# Fitting a helical minibinder to a response regulatory domain

How can a small protein cover exposed hydrocarbon without stranding the polar groups beside it? The target, a response regulatory domain-containing protein, poses this problem at a site where nonpolar side chains lie among amides, a lysine and loop backbone.

Target sequence: MRSLKVLILEDNPFQLMVLHQMLNAFRIFDVLTAESVDCARESLLRRGAIDVAICDLYMEGASGQELIRELALERKAAALIILSAAAPPVVERAARVARSQGLRVLGCLSKPVTIGALGQLLGAFELQQISADGANAD

Starting binder, 73 residues: MKIKNKEIKKLMLEALDEMKKALKKEYGDGGKEFRAIIKAFEKAIKSGDDLDEDMILAFLAFVASFEILLKLQ

Co-folded model of the target and the binder:
């Protein structure tokens, strides 16, 4: 089973630490953490494309939406999980925008994040990757 | 509506103490990553600064998932 490469964009270091440990509990150890969009850009330049981006949805300055647009245009991530404390309609609108830019959105995680919700989204990604690998056996 | 920081900080520190007891019971002196997270929360809580809402959300996520995280180690 291939280990996933995951980027977490979150400006709160406590959220990053906790999310990182949740990923480790799913045996995902190739984790890039970024406290800003600029840090995320630098990590992607050095480490290349990733499987899943977990991006906090924040609407100021170089927000998560800017990184999401870049991930879609440059094909740097196979899938996106939106992380937010925002109300469901705001989160669903952001997911719709990301999909319109060509990025696969696995779903959204509300804060406080639960390990079960994270696991469901990661499990859906892995299941779909198994199907794609079989179809792409040429 | 404002909530008194001292009462919230006391409850958070008590929860962290219970986590340390559970960690020692399960792994003795092991569990470095969990101990680092607990220490970081303790430092922030004892600093005297106001508690950030996003930090509180992270703390709640940690507390709620802690028993599961221990089993998955």
């Amino acid at each position: 089973m291939r280990s996933l490469k995951v980027l977490i964009l979150e400006d709160n270091p406590f959220q990053l630490m906790v999310l990182h440990q949740m990923l480790n509990a799913f045996r995902i150890f190739d984790v890039l953490t970024a406290e800003s969009v600029d840090c995320a850009r630098e990590s992607l330049l050095r480490r290349g494309a990733i499987d899943v981006a977990i991006c906090d949805l924040y609407m100021e300055g170089a927000s998560g939406q800017e990184l999401i647009r870049e991930l879609a245009l440059e094909r740097k991530a196979a899938a996106l999980i939106i992380l937010s404390a925002a109300a469901p309609p705001v989160v669903e609108r952001a997911a719709r925008v990301a999909r319109s830019q060509g990025l696969r959105v696995l779903g959204c995680l509300s804060k406080p994040v639960t390990i079960g919700a994270l696991g469901q989204l990661l499990g859906a990604f892995e299941l779909q990757q198994i199907s794609a690998d079989g179809a792409n056996a040429d | 509506m404002k909530i008194k920081n001292k009462e919230i900080k006391k409850l958070m520190l008590e929860a962290l103490d219970e986590m340390k007891k559970a960690l020692k019971k399960e792994y003795g002196d092991g569990g470095k990553e969990f101990r680092a997270i607990i220490k970081a929360f303790e430092k922030a809580i004892k600093s005297g600064d106001d508690l950030d809402e996003d930090m509180i959300l992270a703390f709640l996520a940690f507390v709620a998932s802690f028993e599961i995280l221990l089993k998955l180690q």

Binder helices 2 and 3 face a helical surface bearing target F14, Q15, M17, V18, Q21 and M22, and a neighboring stretch from target K111 to I115. All structures and binding outcomes here are computed predictions, not measurements. Each mutant is made from the best design so far, called the reference, and compared with it. Swaps always name binder residues.

## A61->S and I68->Y

In helix 3, A61 rests against target P112, and I68 against target I115. The model estimates that swapping them for serine and tyrosine diminishes binding, so neither is kept.

S61 hydrogen-bonds to the backbone of target V113 and Y68 still meets target I115, while binder D54 loses some contact with target Q15. These mixed changes do not clearly explain the result.

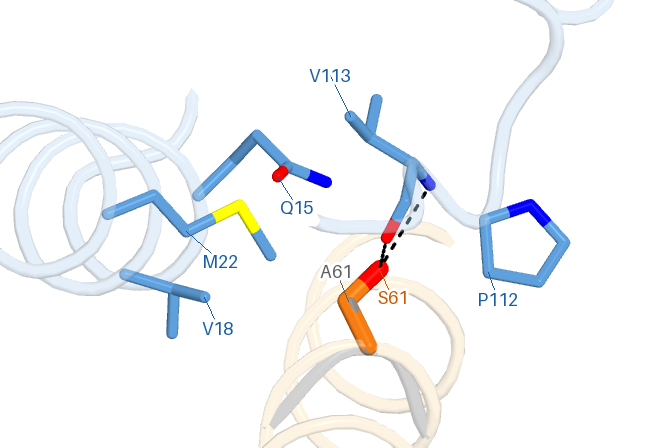
A61->S, with the old side chain in gray, the new one in orange, and target Q15, V18, M22, P112 and V113 in blue. Dashes in these pictures mark polar contacts in a single prediction; only those that persist from model to model count as bonds in the text.

## E33->L, D54->E and L57->Y

E33 in helix 2 touches target Q21. In helix 3, D54 hydrogen-bonds to target Q15 and forms a salt bridge with target K111, while L57 lies against target K111 and P112. Following these swaps, the binder is expected to bind far less tightly, and the reference stands.

No reliable bound arrangement emerges. D54 sits near target E10, D11 and D56, so a longer acid might meet more repulsion, but its effect is not isolated.

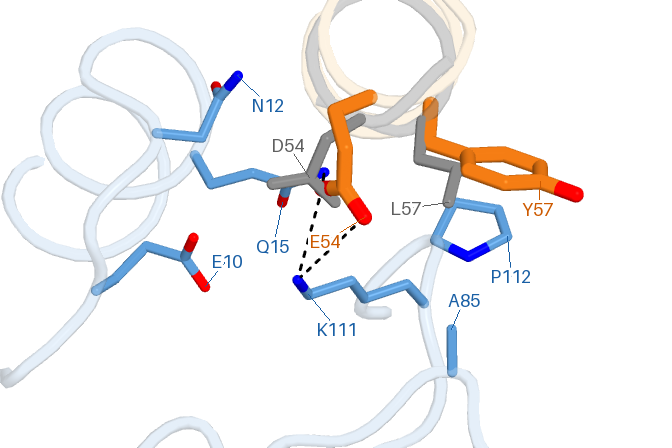
D54->E and L57->Y beside target E10, N12, Q15, K111 and P112.

## E33->P, A44->L and L57->R

This mutant changes the contacts of E33 with target Q21, A44 with target F14, and L57 with target K111 and P112. With these swaps, the predicted hold loosens greatly, and all are dropped.

The model cannot place the binder with confidence. Proline may disturb helix 2, and arginine may repel target K111.

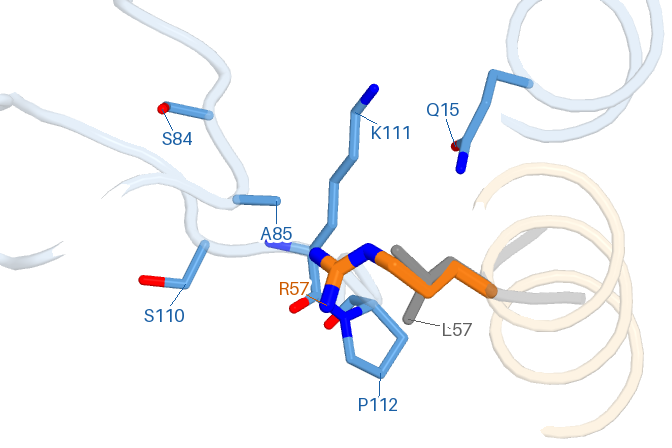
L57->R, laid onto the reference pose, near target A85, K111 and P112.

## L57->D

Here only the leucine lying against target K111 and P112 changes, becoming aspartate. Against the reference, predicted binding is weaker, so leucine stays.

D57 touches the same residues but forms no salt bridge, and binder E33 loses its contact with target Q21. The position probably prefers a nonpolar surface, which suits both a proline ring and the hydrocarbon stem of a lysine.

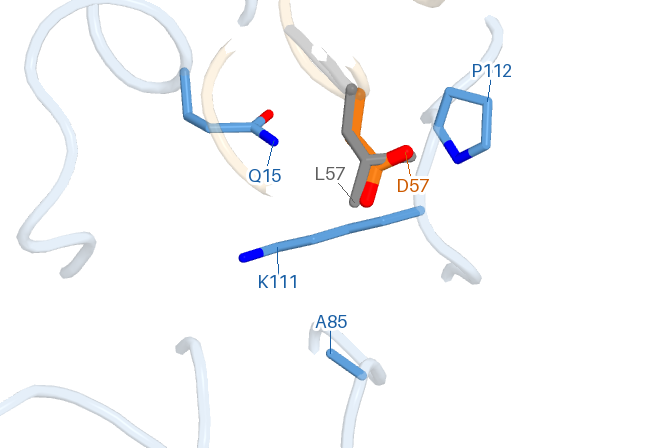
L57->D among target Q15, A85, K111 and P112.

## D54->Y and L69->I

D54 contacts target N12, Q15 and K111, while L69, farther along helix 3, touches target M22 and I115. The computed effect of swapping both is a much looser hold, and the mutant is set aside.

Its placement is uncertain. Tyrosine cannot preserve the salt bridge, and beta-branched isoleucine suits helices less well than leucine, so either could contribute.

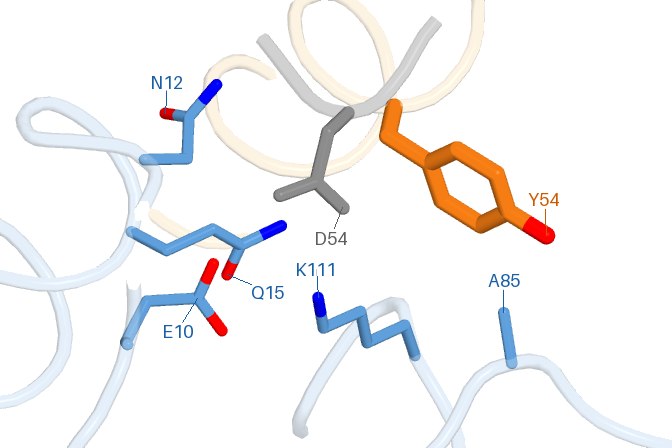
D54->Y, superimposed on the reference pose, with target E10, N12, Q15 and K111.

## A44->D, D54->Y and A61->M

A44 and A61 touch target F14 and P112, respectively, and D54 pairs with target K111. The mutant replacing all three is predicted to associate far less readily than the reference, which remains the starting design.

There is no dependable pose to inspect. Plausible costs include a charge beside an aromatic ring, the missing salt bridge and crowding at binder position 61.

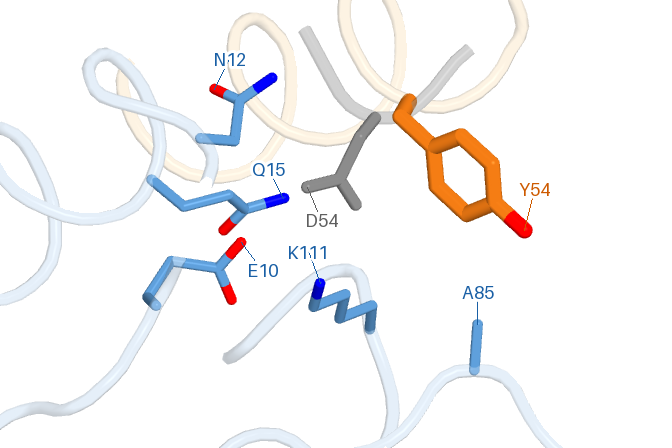
D54->Y in this triple mutant, laid onto the reference pose near target N12, Q15 and K111.

## A61->S, A64->S and S65->L

Along helix 3, A61 meets target P112, A64 has no steady partner, and S65 touches target I115. The model estimates that these swaps boost binding, and the mutant becomes the reference.

S61 hydrogen-bonds to the backbone of target V113, S64 grazes target T114, and L65 settles against target Q21 and M22. Binder F41 loses contact with target V18, and binder D54 loses some with target Q15. Added nonpolar packing and a satisfied backbone group may outweigh those losses. A61->S also appeared in a mutant predicted to be weaker, so its hydrogen bond alone guarantees nothing.

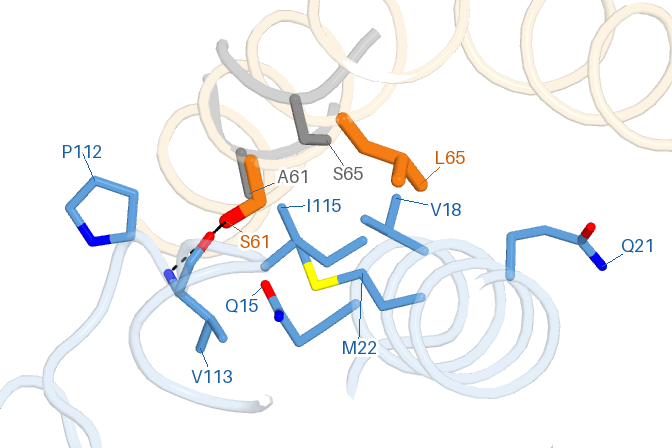
A61->S and S65->L with target Q21, M22, P112, V113 and I115.

## E33->A, F41->L and L57->M

E33 touches target Q21, F41 meets target F14, and L57 covers target K111 and P112. Following these swaps, the binder is expected to bind far less tightly, so none is retained.

The model finds no convincing pose. Losing the aromatic partner of target F14 is a possible cause, inseparable here from the other swaps.

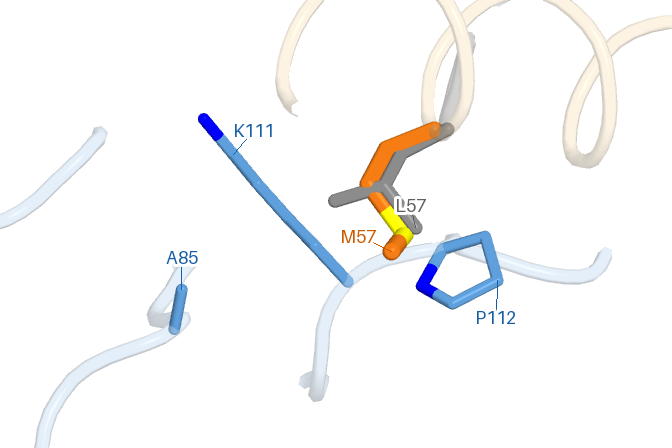
L57->M beside target A85, K111 and P112.

## M55->W

M55, early in helix 3, leans on target F14. With tryptophan in its place, the modelled hold loosens, and methionine stays.

W55 still touches target F14, and binder D54 gains a backbone hydrogen bond with target N12. The contacts do not explain the loss, although the rigid indole may fit less comfortably than a flexible chain.

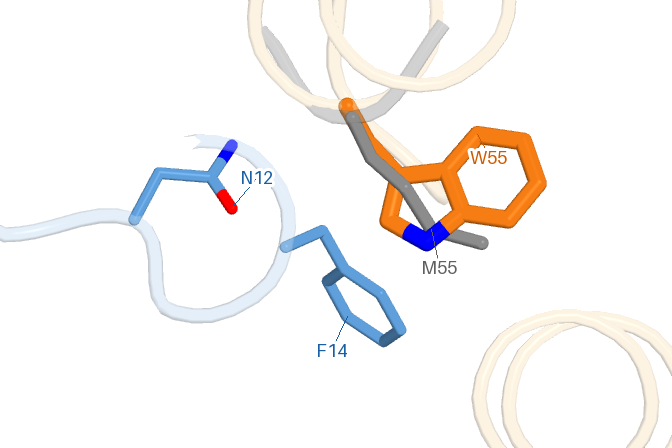
M55->W next to target N12 and F14.

## E33->N and S61->I

E33 lies against target Q21, and S61 bonds to the backbone of target V113. Compared with the reference, this double mutant is predicted to bind far more weakly and is discarded.

Its bound geometry is unresolved. Isoleucine removes the hydroxyl and adds bulk. Like the earlier methionine, it suggests limited room at binder position 61, though neither swap is tested alone.

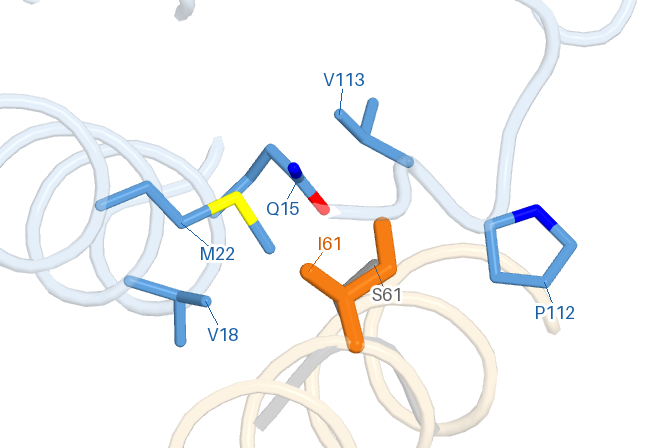
S61->I, overlaid on the reference pose, amid target Q15, V18, M22, P112 and V113.

## E33->P, A40->G and L65->I

E33 contacts target Q21, A40 brushes target F14 and M17, and L65 rests on target Q21 and M22. The predicted effect of these swaps is a much looser hold, leaving the reference in place.

No trustworthy pose results. Proline and glycine could both destabilize helix 2, while isoleucine may not reproduce the packing of leucine.

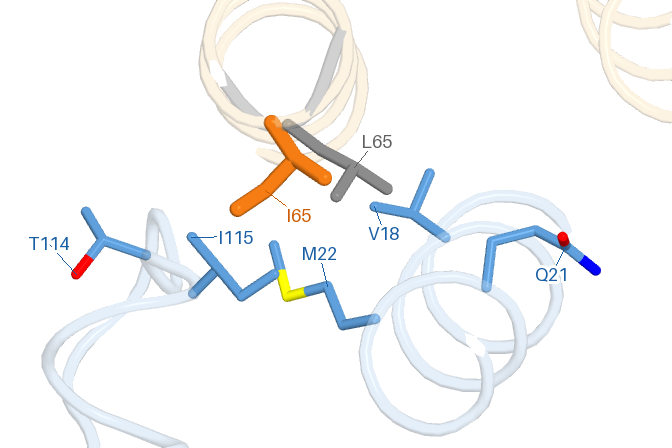
L65->I, laid onto the reference pose, near target V18, Q21, M22 and I115.

## D52->N, L57->F and A58->P

Loop residue D52 skims target N12, L57 meets target K111 and P112, and A58 sits against target F14 and Q15. The mutant is predicted to associate about as readily as the reference and is not adopted.

N52 has no steady contact, while F57 and P58 keep their predecessors' partners. Binder D54 gains a backbone hydrogen bond with target N12, and binder S64 engages target T114 and the I115 backbone. Proline may be tolerated because it lies near the start of helix 3, where its missing amide hydrogen matters less.

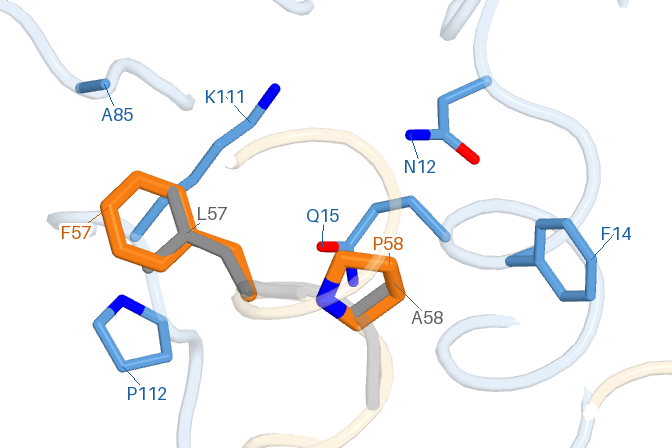
L57->F and A58->P with target F14, Q15, K111 and P112.

## I68->Y

I68, which touches target I115, again becomes tyrosine, this time alone. The model estimates that the swap boosts binding, and it is carried forward.

Y68 spans target A25 and I115, while binder S64 now presses against target T114 and hydrogen-bonds to the backbone of target I115. The larger ring probably helps seat helix 3. The contrast with the first mutant suggests that a swap's value depends on its neighbors.

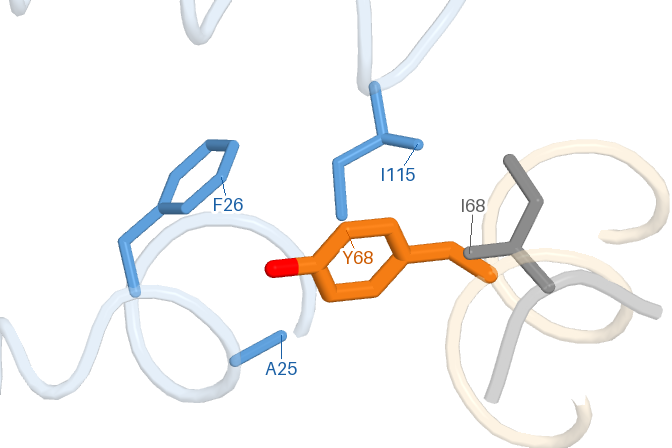
I68->Y beside target A25, F26 and I115.

## E33->R, L57->Y and S64->E

E33 now only grazes target Q21, L57 lies on target K111 and P112, and S64 engages target T114 and I115. Following these swaps, the binder is expected to bind about as tightly as the reference, which is retained.

R33 and Y57 keep similar contacts. E64 preserves the backbone hydrogen bond and adds packing against target I115, and binder D54 gains a salt bridge with target K111, without net benefit. Tolerance of Y57 here casts suspicion on its earlier companions, E33->L and D54->E, although the background differs.

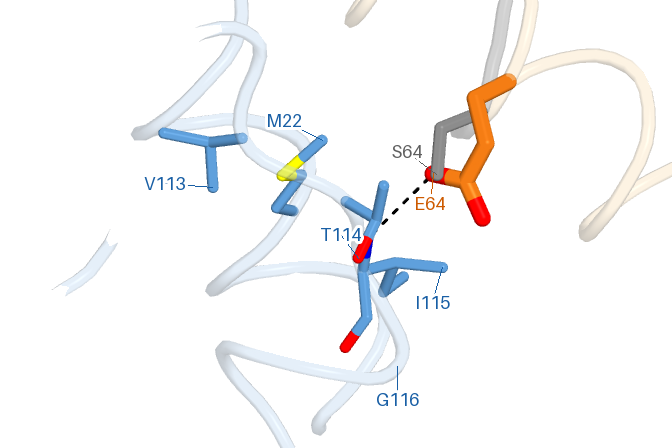
S64->E near target V113, T114, I115 and G116.

## F34->N and L72->N

Neither F34 in helix 2 nor L72 in the terminal loop steadily touches the target in the reference. With asparagine at both positions, the predicted hold tightens, and both swaps are kept.

N34 lightly brushes target Q21, N72 remains without a partner, and binder Y68 gains contact with target F26. The benefit may be indirect, arising from how the helices settle, and cannot be assigned to either swap.

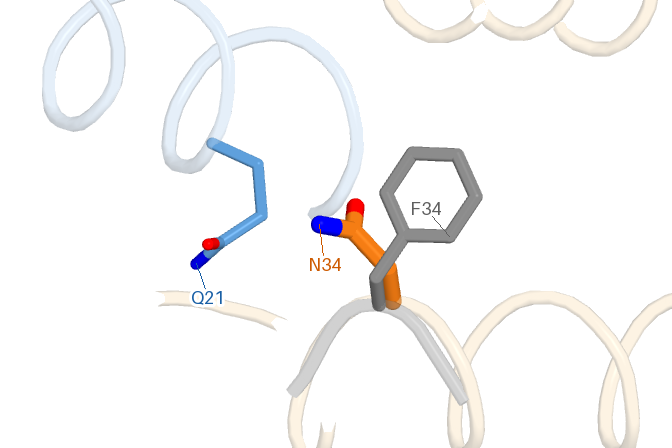
F34->N beside target Q21.

## M55->N

M55, still against target F14, now becomes a smaller, polar residue. Relative to the reference, predicted binding is about equivalent, so methionine remains.

N55 keeps that contact and hydrogen-bonds to target N12. The new bond may compensate for the reduced nonpolar surface.

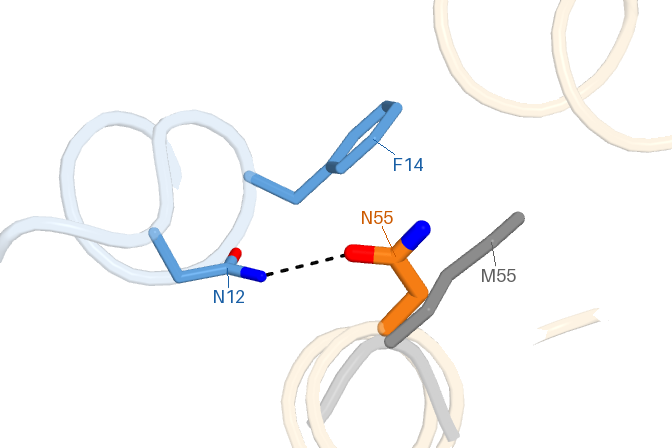
M55->N with target N12 and F14.

## I38->A, A44->M and D52->S

I38 in helix 2 and D52 in the loop lack steady target contacts, whereas A44 touches target F14. The computed effect of these swaps is a tighter hold, making this mutant the reference.

M44 lies against target F14, while A38 and S52 find no lasting partners. Binder D54 gains a backbone hydrogen bond with target N12, and binder E33 loses its packing against target Q21. Methionine plausibly covers the ring more fully than alanine, but the other swaps may contribute.

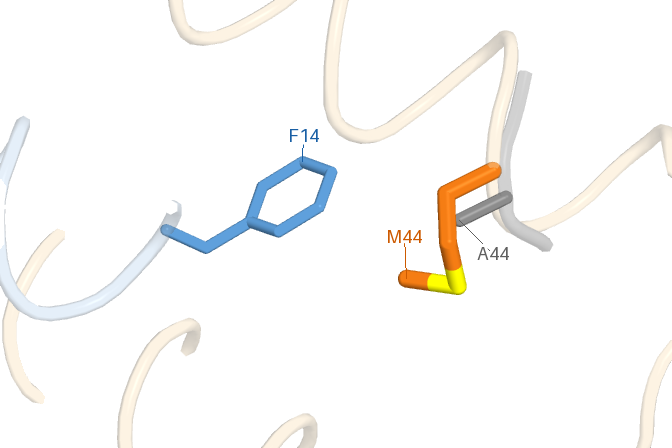
A44->M next to target F14.

## A40->V, A58->Q and L60->K

A40 skims target F14 and M17, A58 nestles against target F14 and Q15, and L60 touches target P112. The mutant is predicted to associate far less readily than the reference and is rejected.

V40 meets target M17, Q58 touches target F14 and bonds to target N12, and K60 stays on target P112. Binder I37 gains contact with target F14, but binder M55 loses it, and the hydrogen bonds from binder D54 and S61 to target N12 and Q15, respectively, disappear. Larger side chains may be displacing established interactions.

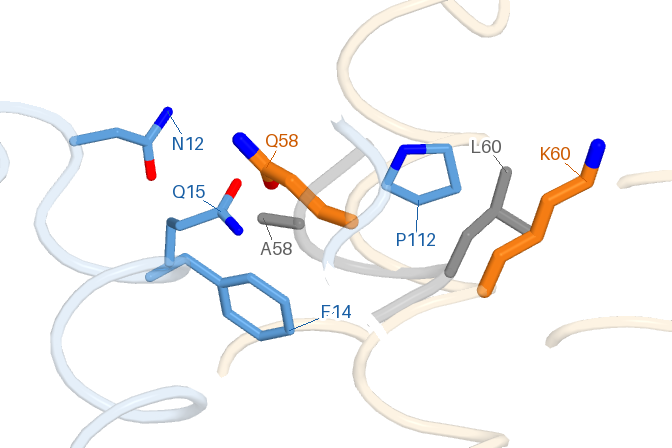
A58->Q and L60->K among target N12, F14, Q15 and P112.

## The resulting design

The best design carries F34->N, I38->A, A44->M, D52->S, A61->S, A64->S, S65->L, I68->Y and L72->N. It is predicted to bind far better than the starting binder, with a confidently modelled interface.

Final sequence: MKIKNKEIKKLMLEALDEMKKALKKEYGDGGKENRAIAKAFEKMIKSGDDLSEDMILAFLSFVSLFEYLLKNQ

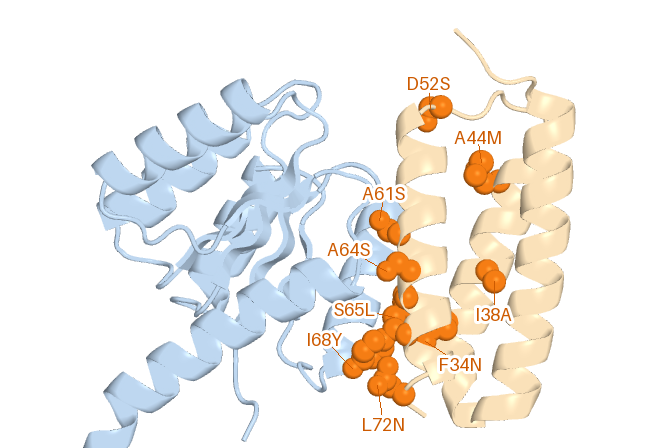
The whole final complex, with the target in pale blue, the binder in pale orange and side chains that differ from the start as orange spheres.

## What this target wants

The predictions favor nonpolar cover for target F14, supplied by binder F41, M44, M55 and the compact A58. Binder I37 and F62 extend that surface over target V18, and binder L57 and L60 cover target P112. Farther along helix 3, the favored design places leucine at 65 against target Q21 and M22, and tyrosine at 68 across target A25, F26 and I115.

They also favor well-placed polar groups. A small serine at binder position 61 bonds to target Q15 and the V113 backbone, binder S64 bonds to the backbone of target I115, and binder D54 makes a backbone hydrogen bond with target N12.

Single swaps argue against aspartate at binder position 57 and tryptophan at 55, although aromatic rings appear tolerated at 57 and asparagine at 55. With less certainty, because the swaps come in groups, the predictions disfavor replacing D54 or F41, adding bulk at 61, combining glutamine at 58 with valine at 40 and lysine at 60, and introducing proline or glycine into helix 2.